Student: The target is a putative 4-hydroxy-4-methyl-2-oxoglutarate aldolase: MSELAATFDLESLKTRLYSAVLSDVLDQLGYPNQAVKPFVRPVDDNAILCGFARTGLYMKRYHLPEGHNPYALEMDLIDSLKPGEIPVLACDGPTDRIAPWGELLTTASMVRKAAGCLTDGLVRDVRRIRELGFPLFHGGIGPLDTKGRAEMMAADEPVEVAGARVEPGDFIFGDVDGVVIVPQKIAAEAVKLALEKIEAEDSTRDELLAGASLRSVFERHGVL

The starting minibinder is: MTEDEKYEALFEALREVFHEVDRRYGPNASAEALRAFRRGVNRAQYELVVALFGPDYEVYEDR

Computed backbone of the complex, before any changes:
């Protein structure tokens, strides 16, 4: 857990931020490639993902030696989660084979106050996970288990998920529009600028609701 | 060495290659290039299974 996790009020940010404004700010800061690919969807359109990355990298497996535990690193990562952390499970998605997540990992993560999960792999048990209210962003839904198909081979190292680079400790925000990865080193600045932009947009929204034209708002503010 | 032991030794070698390339070169390679490399490593593992256990060895299907 980074020092940023100790200073960020994640519950406040979950209610105030949205992915589009963070993306705009990241463009302004010179980070135009921070959104994951759009095939990654929340299990619930109202889900908000807001927290700090803990990464796991999966490799396909075509044979499982007798007596080998294929869940070892996966269990270690989940059992060590801290409040506000997000397992980020890199599965080279989209994939028909790598299926890292279901209800039991959800339960173990919720007990540790994880903020949700991000993966480009397949997830299962979606009906139950929706009932639990756990923010889960996934690369597809299917009933398959990980065993015999894949294994987590590295934890807490840089990964690529759905086209985006994620390093341990990166700030992650996701909503129905998508998921944005904010590099740890600029996260405080990006969030500050995003909150400022949101306040300015509230004023713009009020003007538009009062009947102002888009052109007049743009001419006064220089933005939309 | 049993076939399981041979497989696991070679799998661990491929795992190290898979892991090292992503860690060492990830910032400097495109996502597409890293994915192509990872597919090559996965294909090498598949070929290893065939070499050790025969072409009729039952695996969970890639879909």
């Amino acid at each position: 857990m980074s020092e940023l996790a100790a200073t960020f009020d994640l519950e406040s940010l979950k209610t105030r931020l949205y992915s589009a404004v963070l993306s705009d700010v990241l463009d302004q800061l010179g980070y135009p490639n921070q959104a994951v690919k759009p095939f990654v969807r929340p299990v619930d359109d109202n889900a908000i993902l807001c927290g700090f990355a803990r990464t796991g990298l999966y490799m396909k497996r075509y044979h499982l030696p007798e007596g080998h535990n294929p869940y070892a690193l996966e269990m270690d990562l989940i059992d060590s989660l801290k409040p506000g952390e997000i397992p980020v499970l890199a599965c080279d998605g989209p994939t028909d084979r790598i299926a890292p997540w279901g209800e039991l990992l959800t339960t173990a993560s919720m007990v540790r106050k994880a903020a949700g999960c991000l993966t480009d792999g397949l997830v299962r048990d979606v009906r139950r996970i929706r009932e639990l209210g756990f923010p889960l962003f996934h690369g597809g839904i299917g009933p398959l288990d990980t065993k015999g198909r894949a294994e987590m081979m590295a934890a807490d190292e840089p990964v690529e998920v759905a086209g985006a680079r994620v390093e341990p400790g990166d700030f992650i925000f996701g909503d129905v529009d998508g998921v944005v990865i904010v590099p740890q080193k600029i996260a405080a600045e990006a969030v500050k600028l995003a909150l400022e932009k949101i306040e300015a947009e509230d004023s713009t929204r009020d003007e538009l609701l009062a009947g102002a034209s888009l052109r007049s708002v743009f001419e006064r503010h220089g933005v939309l | 060495m049993t076939e399981d032991e041979k497989y696991e030794a070679l799998f661990e070698a491929l795992r190290e290659v898979f892991h090292e390339v992503d860690r060492r070169y990830g910032p400097n390679a495109s996502a597409e290039a890293l994915r192509a490399f990872r597919r090559g490593v996965n294909r090498a593992q598949y070929e290893l299974v065939v070499a050790l256990f025969g072409p009729d060895y039952e695996v969970y299907e890639d879909r």

Tutor: Structures and binding effects alike are computed, and none has been tested experimentally.

Student: What happens with tyrosine 7 to arginine plus tyrosine 46 to aspartate?

Tutor: Predicted affinity is far lower, so the start remains the running best. Tyr7, in the binder's first helix, lies against target His63 and Pro65, while Tyr46, in the second, meets target Tyr62. The mutant cannot be placed reliably, so its contacts are unknown.

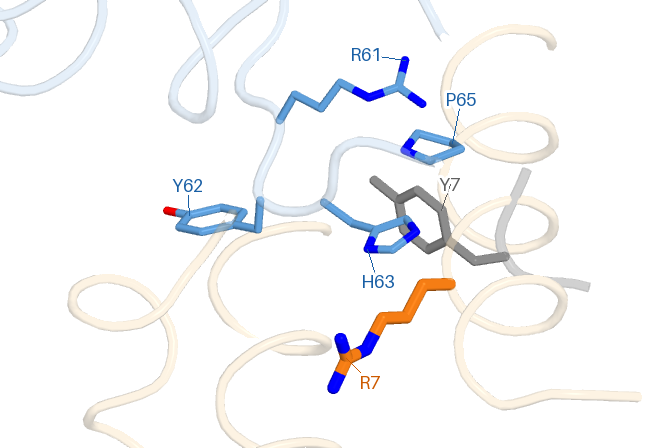
Tyrosine 7 (gray) to arginine (orange), with target Arg61, Tyr62, His63 and Pro65 in blue. Dashes in these pictures mark polar contacts in a single prediction; the discussion ignores those that don't recur across predictions.

Student: And alanine 31 to leucine?

Tutor: That swap is predicted to be deleterious. Ala31, in the second helix, sits against target Glu160. Leucine may be too bulky there, though no dependable model shows this.

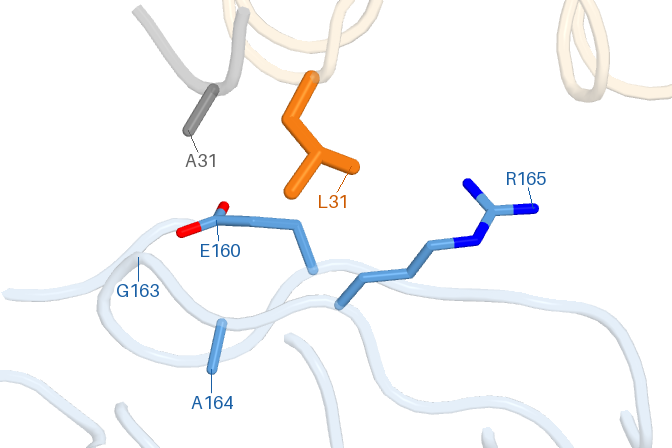
Alanine 31 to leucine, near target Glu160, Ala164 and Arg165.

Student: What about aspartate 22 to methionine with tyrosine 60 to tryptophan?

Tutor: The pair is predicted to stabilize the complex greatly and becomes the running best. In the first helix, Asp22 hardly reaches the target, whereas Met22 rests on its Glu157 and Pro158, plausibly helping by replacing a negative charge near a glutamate with a nonpolar chain. In the binder's tail, Trp60 keeps tyrosine's backbone hydrogen bond to target Arg97 and its contact with Arg149. Neither swap can be credited alone.

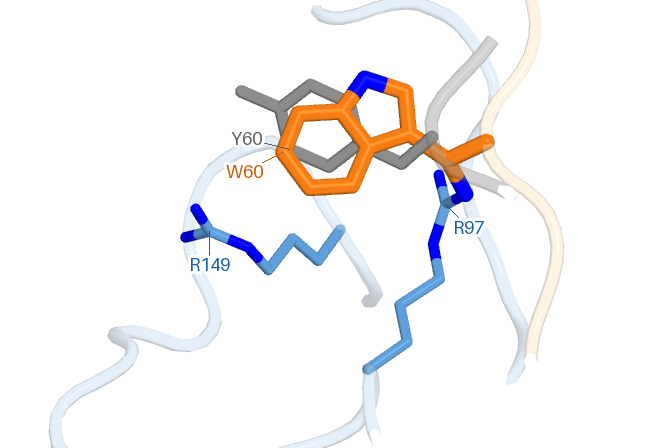
Tyrosine 60 to tryptophan, near target Arg97 and Arg149, with the old binder overlaid on the new pose.

Student: Aspartate 4 to tyrosine with leucine 34 to serine?

Tutor: This mutant is predicted to be strongly deleterious. Binder Asp4 hydrogen-bonds to target His63 and the Glu66 backbone, and binder Leu34 covers target Pro158 and Val159. Losing either the polar bonds or the hydrophobic cover could matter, but the mutant's placement is too uncertain to tell.

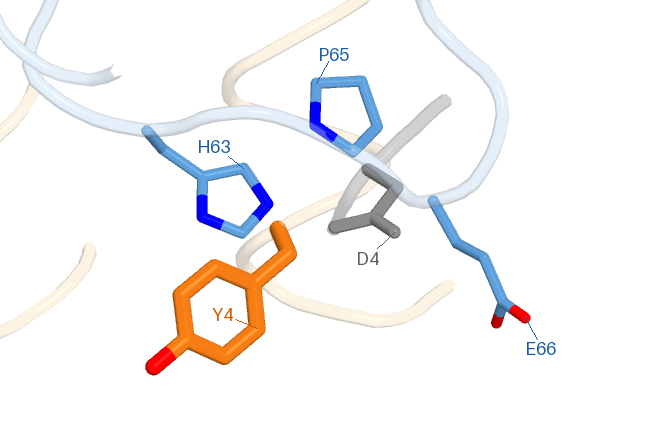
Aspartate 4 to tyrosine, near target His63, Pro65 and Glu66.

Student: Tyrosine 7 to alanine, together with alanine 31 to leucine?

Tutor: Predicted affinity is much lower. Tyr7 spans target Arg61, Tyr62 and His63, while alanine reaches only His63. Leu31 trades target Ala164 for Glu160 and Gly163, and binder Leu34 loses target Pro158, which suggests crowding.

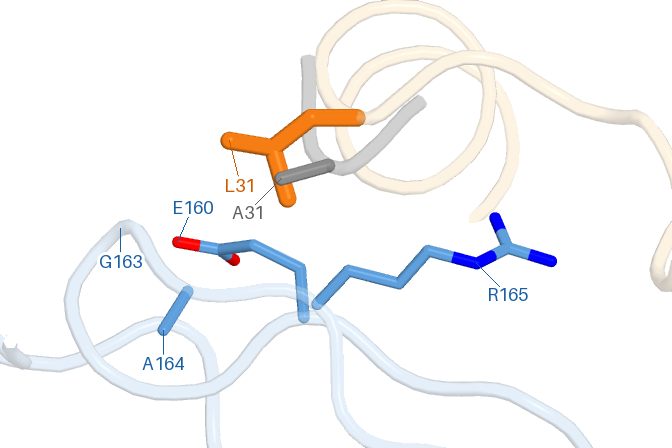
Alanine 31 to leucine, beside target Glu160, Gly163, Ala164 and Arg165.

Student: How about phenylalanine 11 to glutamine and alanine 29 to glutamine?

Tutor: They are predicted to destabilize the complex. Phe11, in the first helix, presses against target Arg61 and Met153, which glutamine only grazes. Binder loop residue 29 keeps its backbone bond to target Arg165, so the lost ring is the likelier cause.

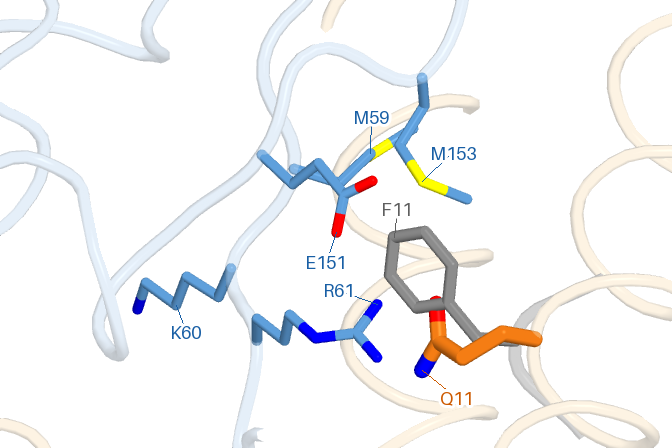
Phenylalanine 11 to glutamine, near target Arg61 and Met153.

Student: And phenylalanine 11 to tyrosine with valine 41 to glutamine?

Tutor: Predicted affinity is lower. Tyr11 keeps target Arg61 but loses Met153. Gln41, in the second helix, touches target Met59 as valine does. Both swaps add polar groups near methionines, which may suit that nonpolar surface poorly.

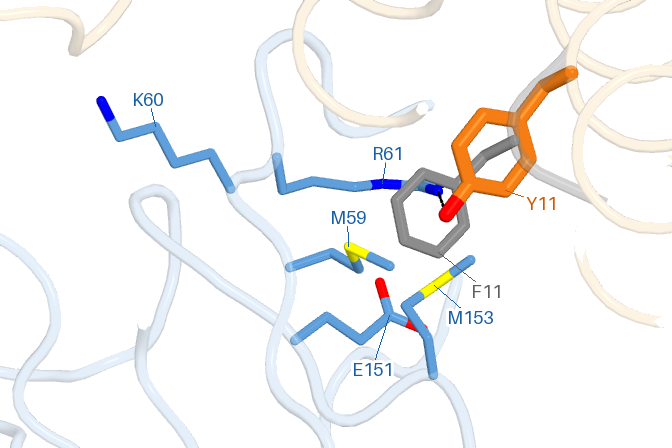
Phenylalanine 11 to tyrosine, near target Met59, Arg61 and Met153.

Student: What does phenylalanine 18 to tyrosine do?

Tutor: It is predicted to be beneficial and joins the running best. Either ring lies against target Leu57, Met153 and Ala154 from the first helix. Binder Glu8 gains contact with target Pro65 and His68, but the local contacts don't explain the improvement.

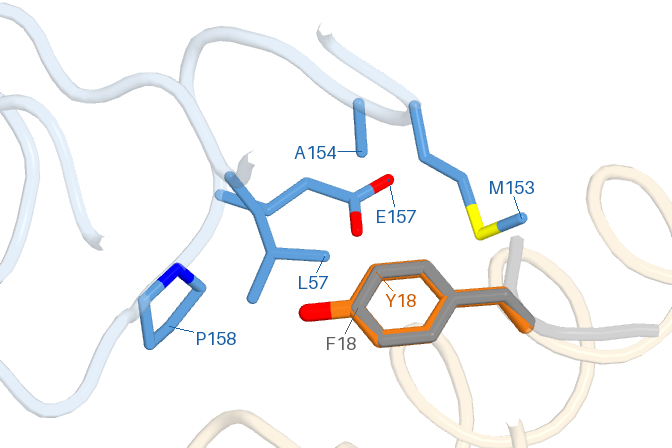
Phenylalanine 18 to tyrosine, near target Leu57, Met153 and Ala154.

Student: Aspartate 4 to arginine?

Tutor: This swap is predicted to destabilize the complex. Arginine still hydrogen-bonds to target His63 but lacks aspartate's contacts with Pro65 and the Glu66 backbone. A short acidic side chain seems to fit this target loop better.

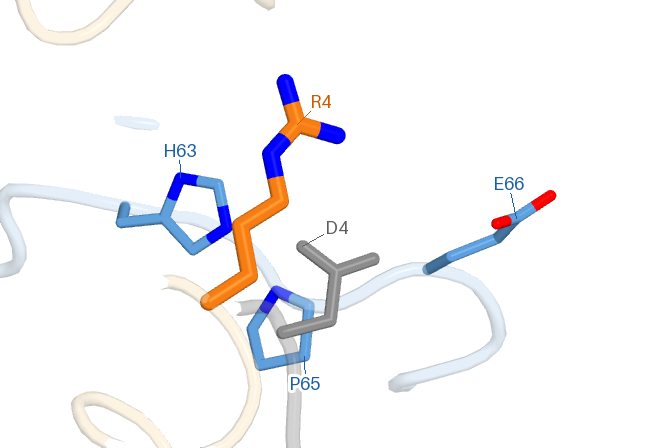
Aspartate 4 to arginine, near target His63, Pro65 and Glu66.

Student: Arginine 38 to histidine with tyrosine 46 to aspartate?

Tutor: The combination is predicted to be deleterious. In the second helix, His38 keeps arginine's contacts with target Leu57, Tyr58 and Asp92 and adds Ala90 and Cys91, while Asp46 forms a salt bridge with target Lys60. Losses elsewhere, including binder Asp4's bond to target Glu66, may outweigh these gains.

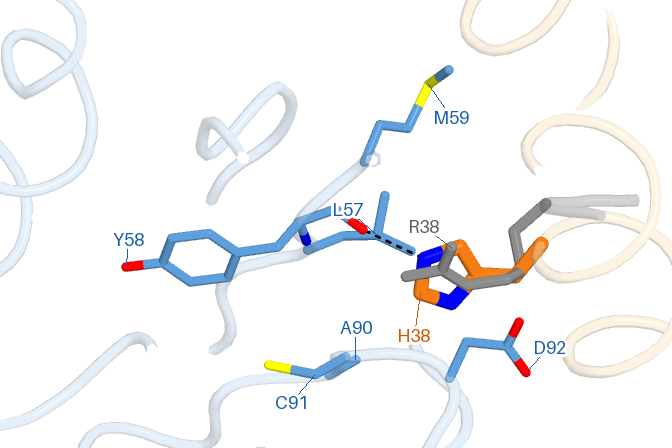
Arginine 38 to histidine, near target Leu57, Tyr58, Ala90, Cys91 and Asp92.

Student: And tyrosine 46 to aspartate alone?

Tutor: It is predicted to be neutral, so Tyr46 stays. A salt bridge to target Lys60 and a hydrogen bond to Tyr62 apparently make up for the ring. That implicates His38 in the previous mutant, at least alongside Asp46.

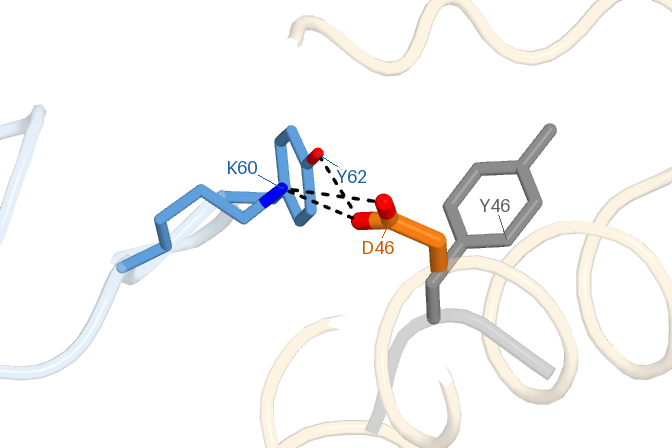
Tyrosine 46 to aspartate, near target Lys60 and Tyr62.

Student: What about arginine 38 to histidine with glutamate 58 to proline?

Tutor: Predicted affinity is higher, and both swaps enter the running best. His38 retains the bond to target Tyr58's backbone and adds contact with Met59 and Cys91. Binder residue 58 only brushes target Tyr62 either way. Proline might stiffen the tail, but neither swap is isolated here.

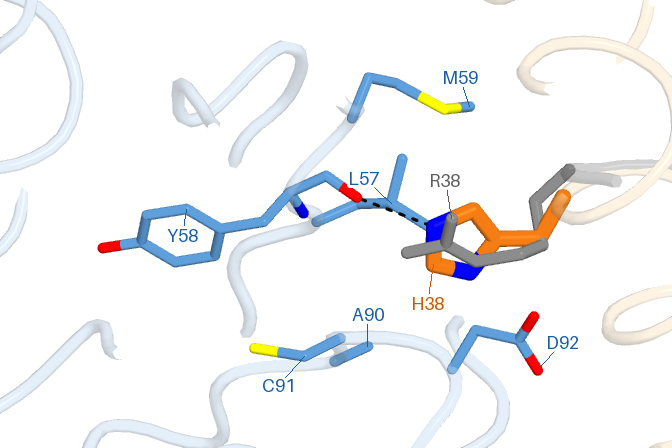
Arginine 38 to histidine, near target Tyr58, Met59, Cys91 and Asp92.

Student: Leucine 14 to isoleucine?

Tutor: That is predicted to be deleterious. Leu14 skims target Met153, and isoleucine makes no lasting contact. Its branching near the backbone may shift the first helix, since binder Tyr7 loses target Arg61 and binder Phe11 loses target Glu151.

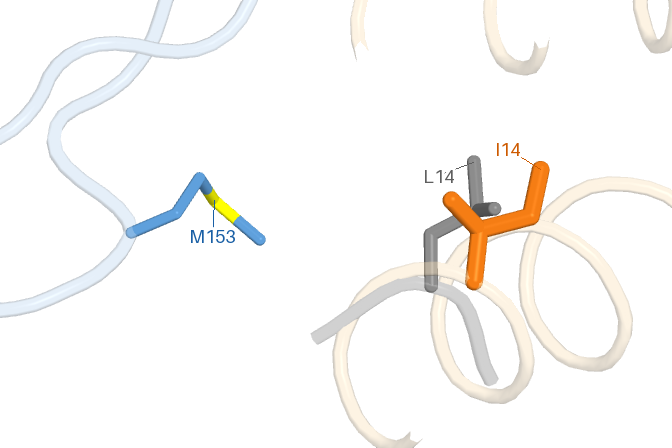
Leucine 14 to isoleucine, near target Met153.

Student: Tyrosine 7 to serine?

Tutor: Predicted affinity is about the same, and Tyr7 stays. Tyrosine hydrogen-bonds to the target backbone at Tyr62; serine does so at His63 and also touches Pro65. A hydroxyl that reaches this backbone may matter more than the ring.

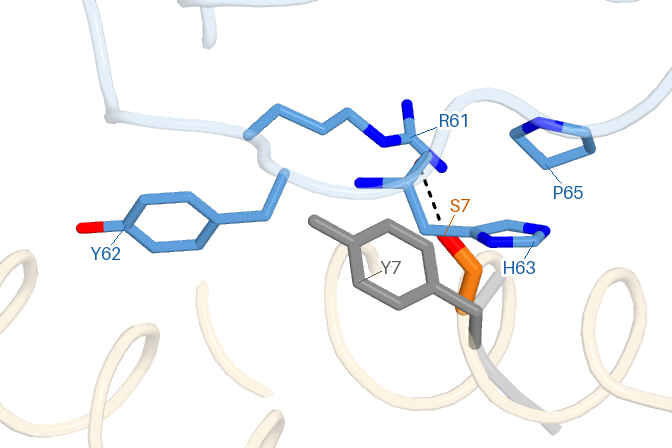
Tyrosine 7 to serine, near target Tyr62, His63 and Pro65.

Student: Methionine 22 to valine plus valine 41 to tyrosine?

Tutor: These are predicted to destabilize the complex. Val22 meets target Glu157 but loses methionine's contact with Pro158, while Tyr41 stays on target Met59. Shorter reach at 22 or extra bulk at 41 could be responsible.

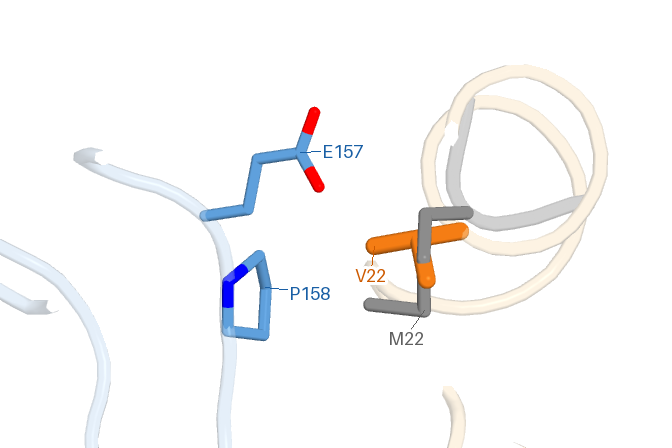
Methionine 22 to valine, near target Glu157 and Pro158.

Student: Histidine 38 to arginine and tryptophan 60 to tyrosine?

Tutor: Together they are predicted to be neutral, leaving the running best unchanged. Arg38 gives up target Met59 and Cys91 but keeps the Tyr58 bond, and Tyr60 loses target Tyr62 but keeps Arg97 and Arg149. This hints that Met22 and Pro58 account for the earlier paired gains, though opposing effects could cancel here.

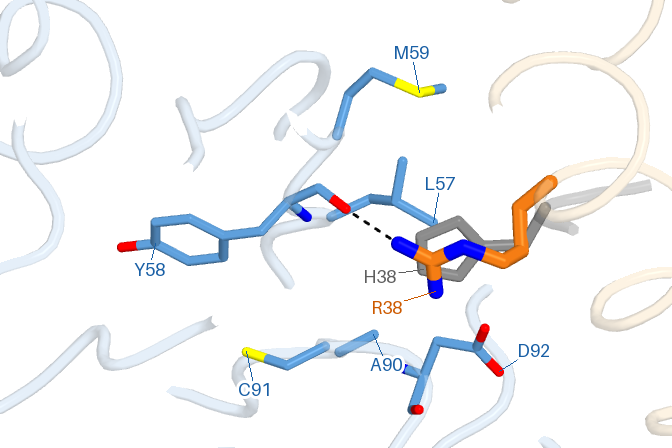
Histidine 38 to arginine, near target Leu57, Tyr58, Met59 and Asp92.

Student: Arginine 35 to methionine?

Tutor: Predicted affinity is essentially unchanged, so Arg35 stays. Both side chains lean on target Glu160 from the second helix. Methionine removes a positive charge near target Lys37, with no evident benefit.

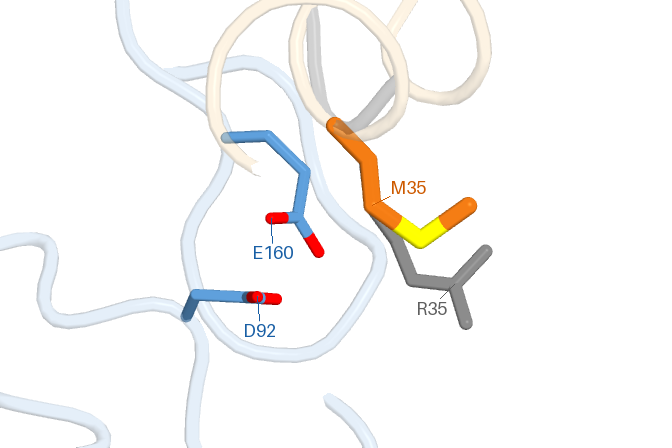
Arginine 35 to methionine, near target Asp92 and Glu160.

Student: Which design is best overall?

Tutor: The one carrying Tyr18, Met22, His38, Pro58 and Trp60, with predicted affinity far higher than the start's: MTEDEKYEALFEALREVYHEVMRRYGPNASAEALRAFHRGVNRAQYELVVALFGPDYPVWEDR

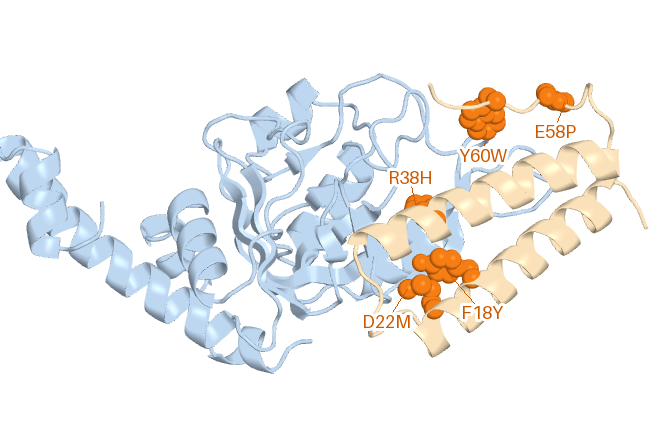
The final complex, with the target pale blue, the binder pale orange and side chains that differ from the start as orange spheres.

Student: So what does this target want from a binder?

Tutor: The predictions favor nonpolar cover over target Leu57, Met59, Met153 and Pro158. On the binder, that means phenylalanine at 11, tyrosine at 18, methionine at 22, leucine at 34 and valine at 41, although only position 18 is compared alone. Around that patch, they favor hydrogen bonds to the target backbone from aspartate at 4, tyrosine or serine at 7, and histidine or arginine at 38, with histidine faring well alongside Pro58. Positions 35 and 46 tolerate the single swaps tried. The predictions argue against arginine at 4, isoleucine at 14 and leucine at 31, and, less certainly, against polar replacements at 11, 34 and 41.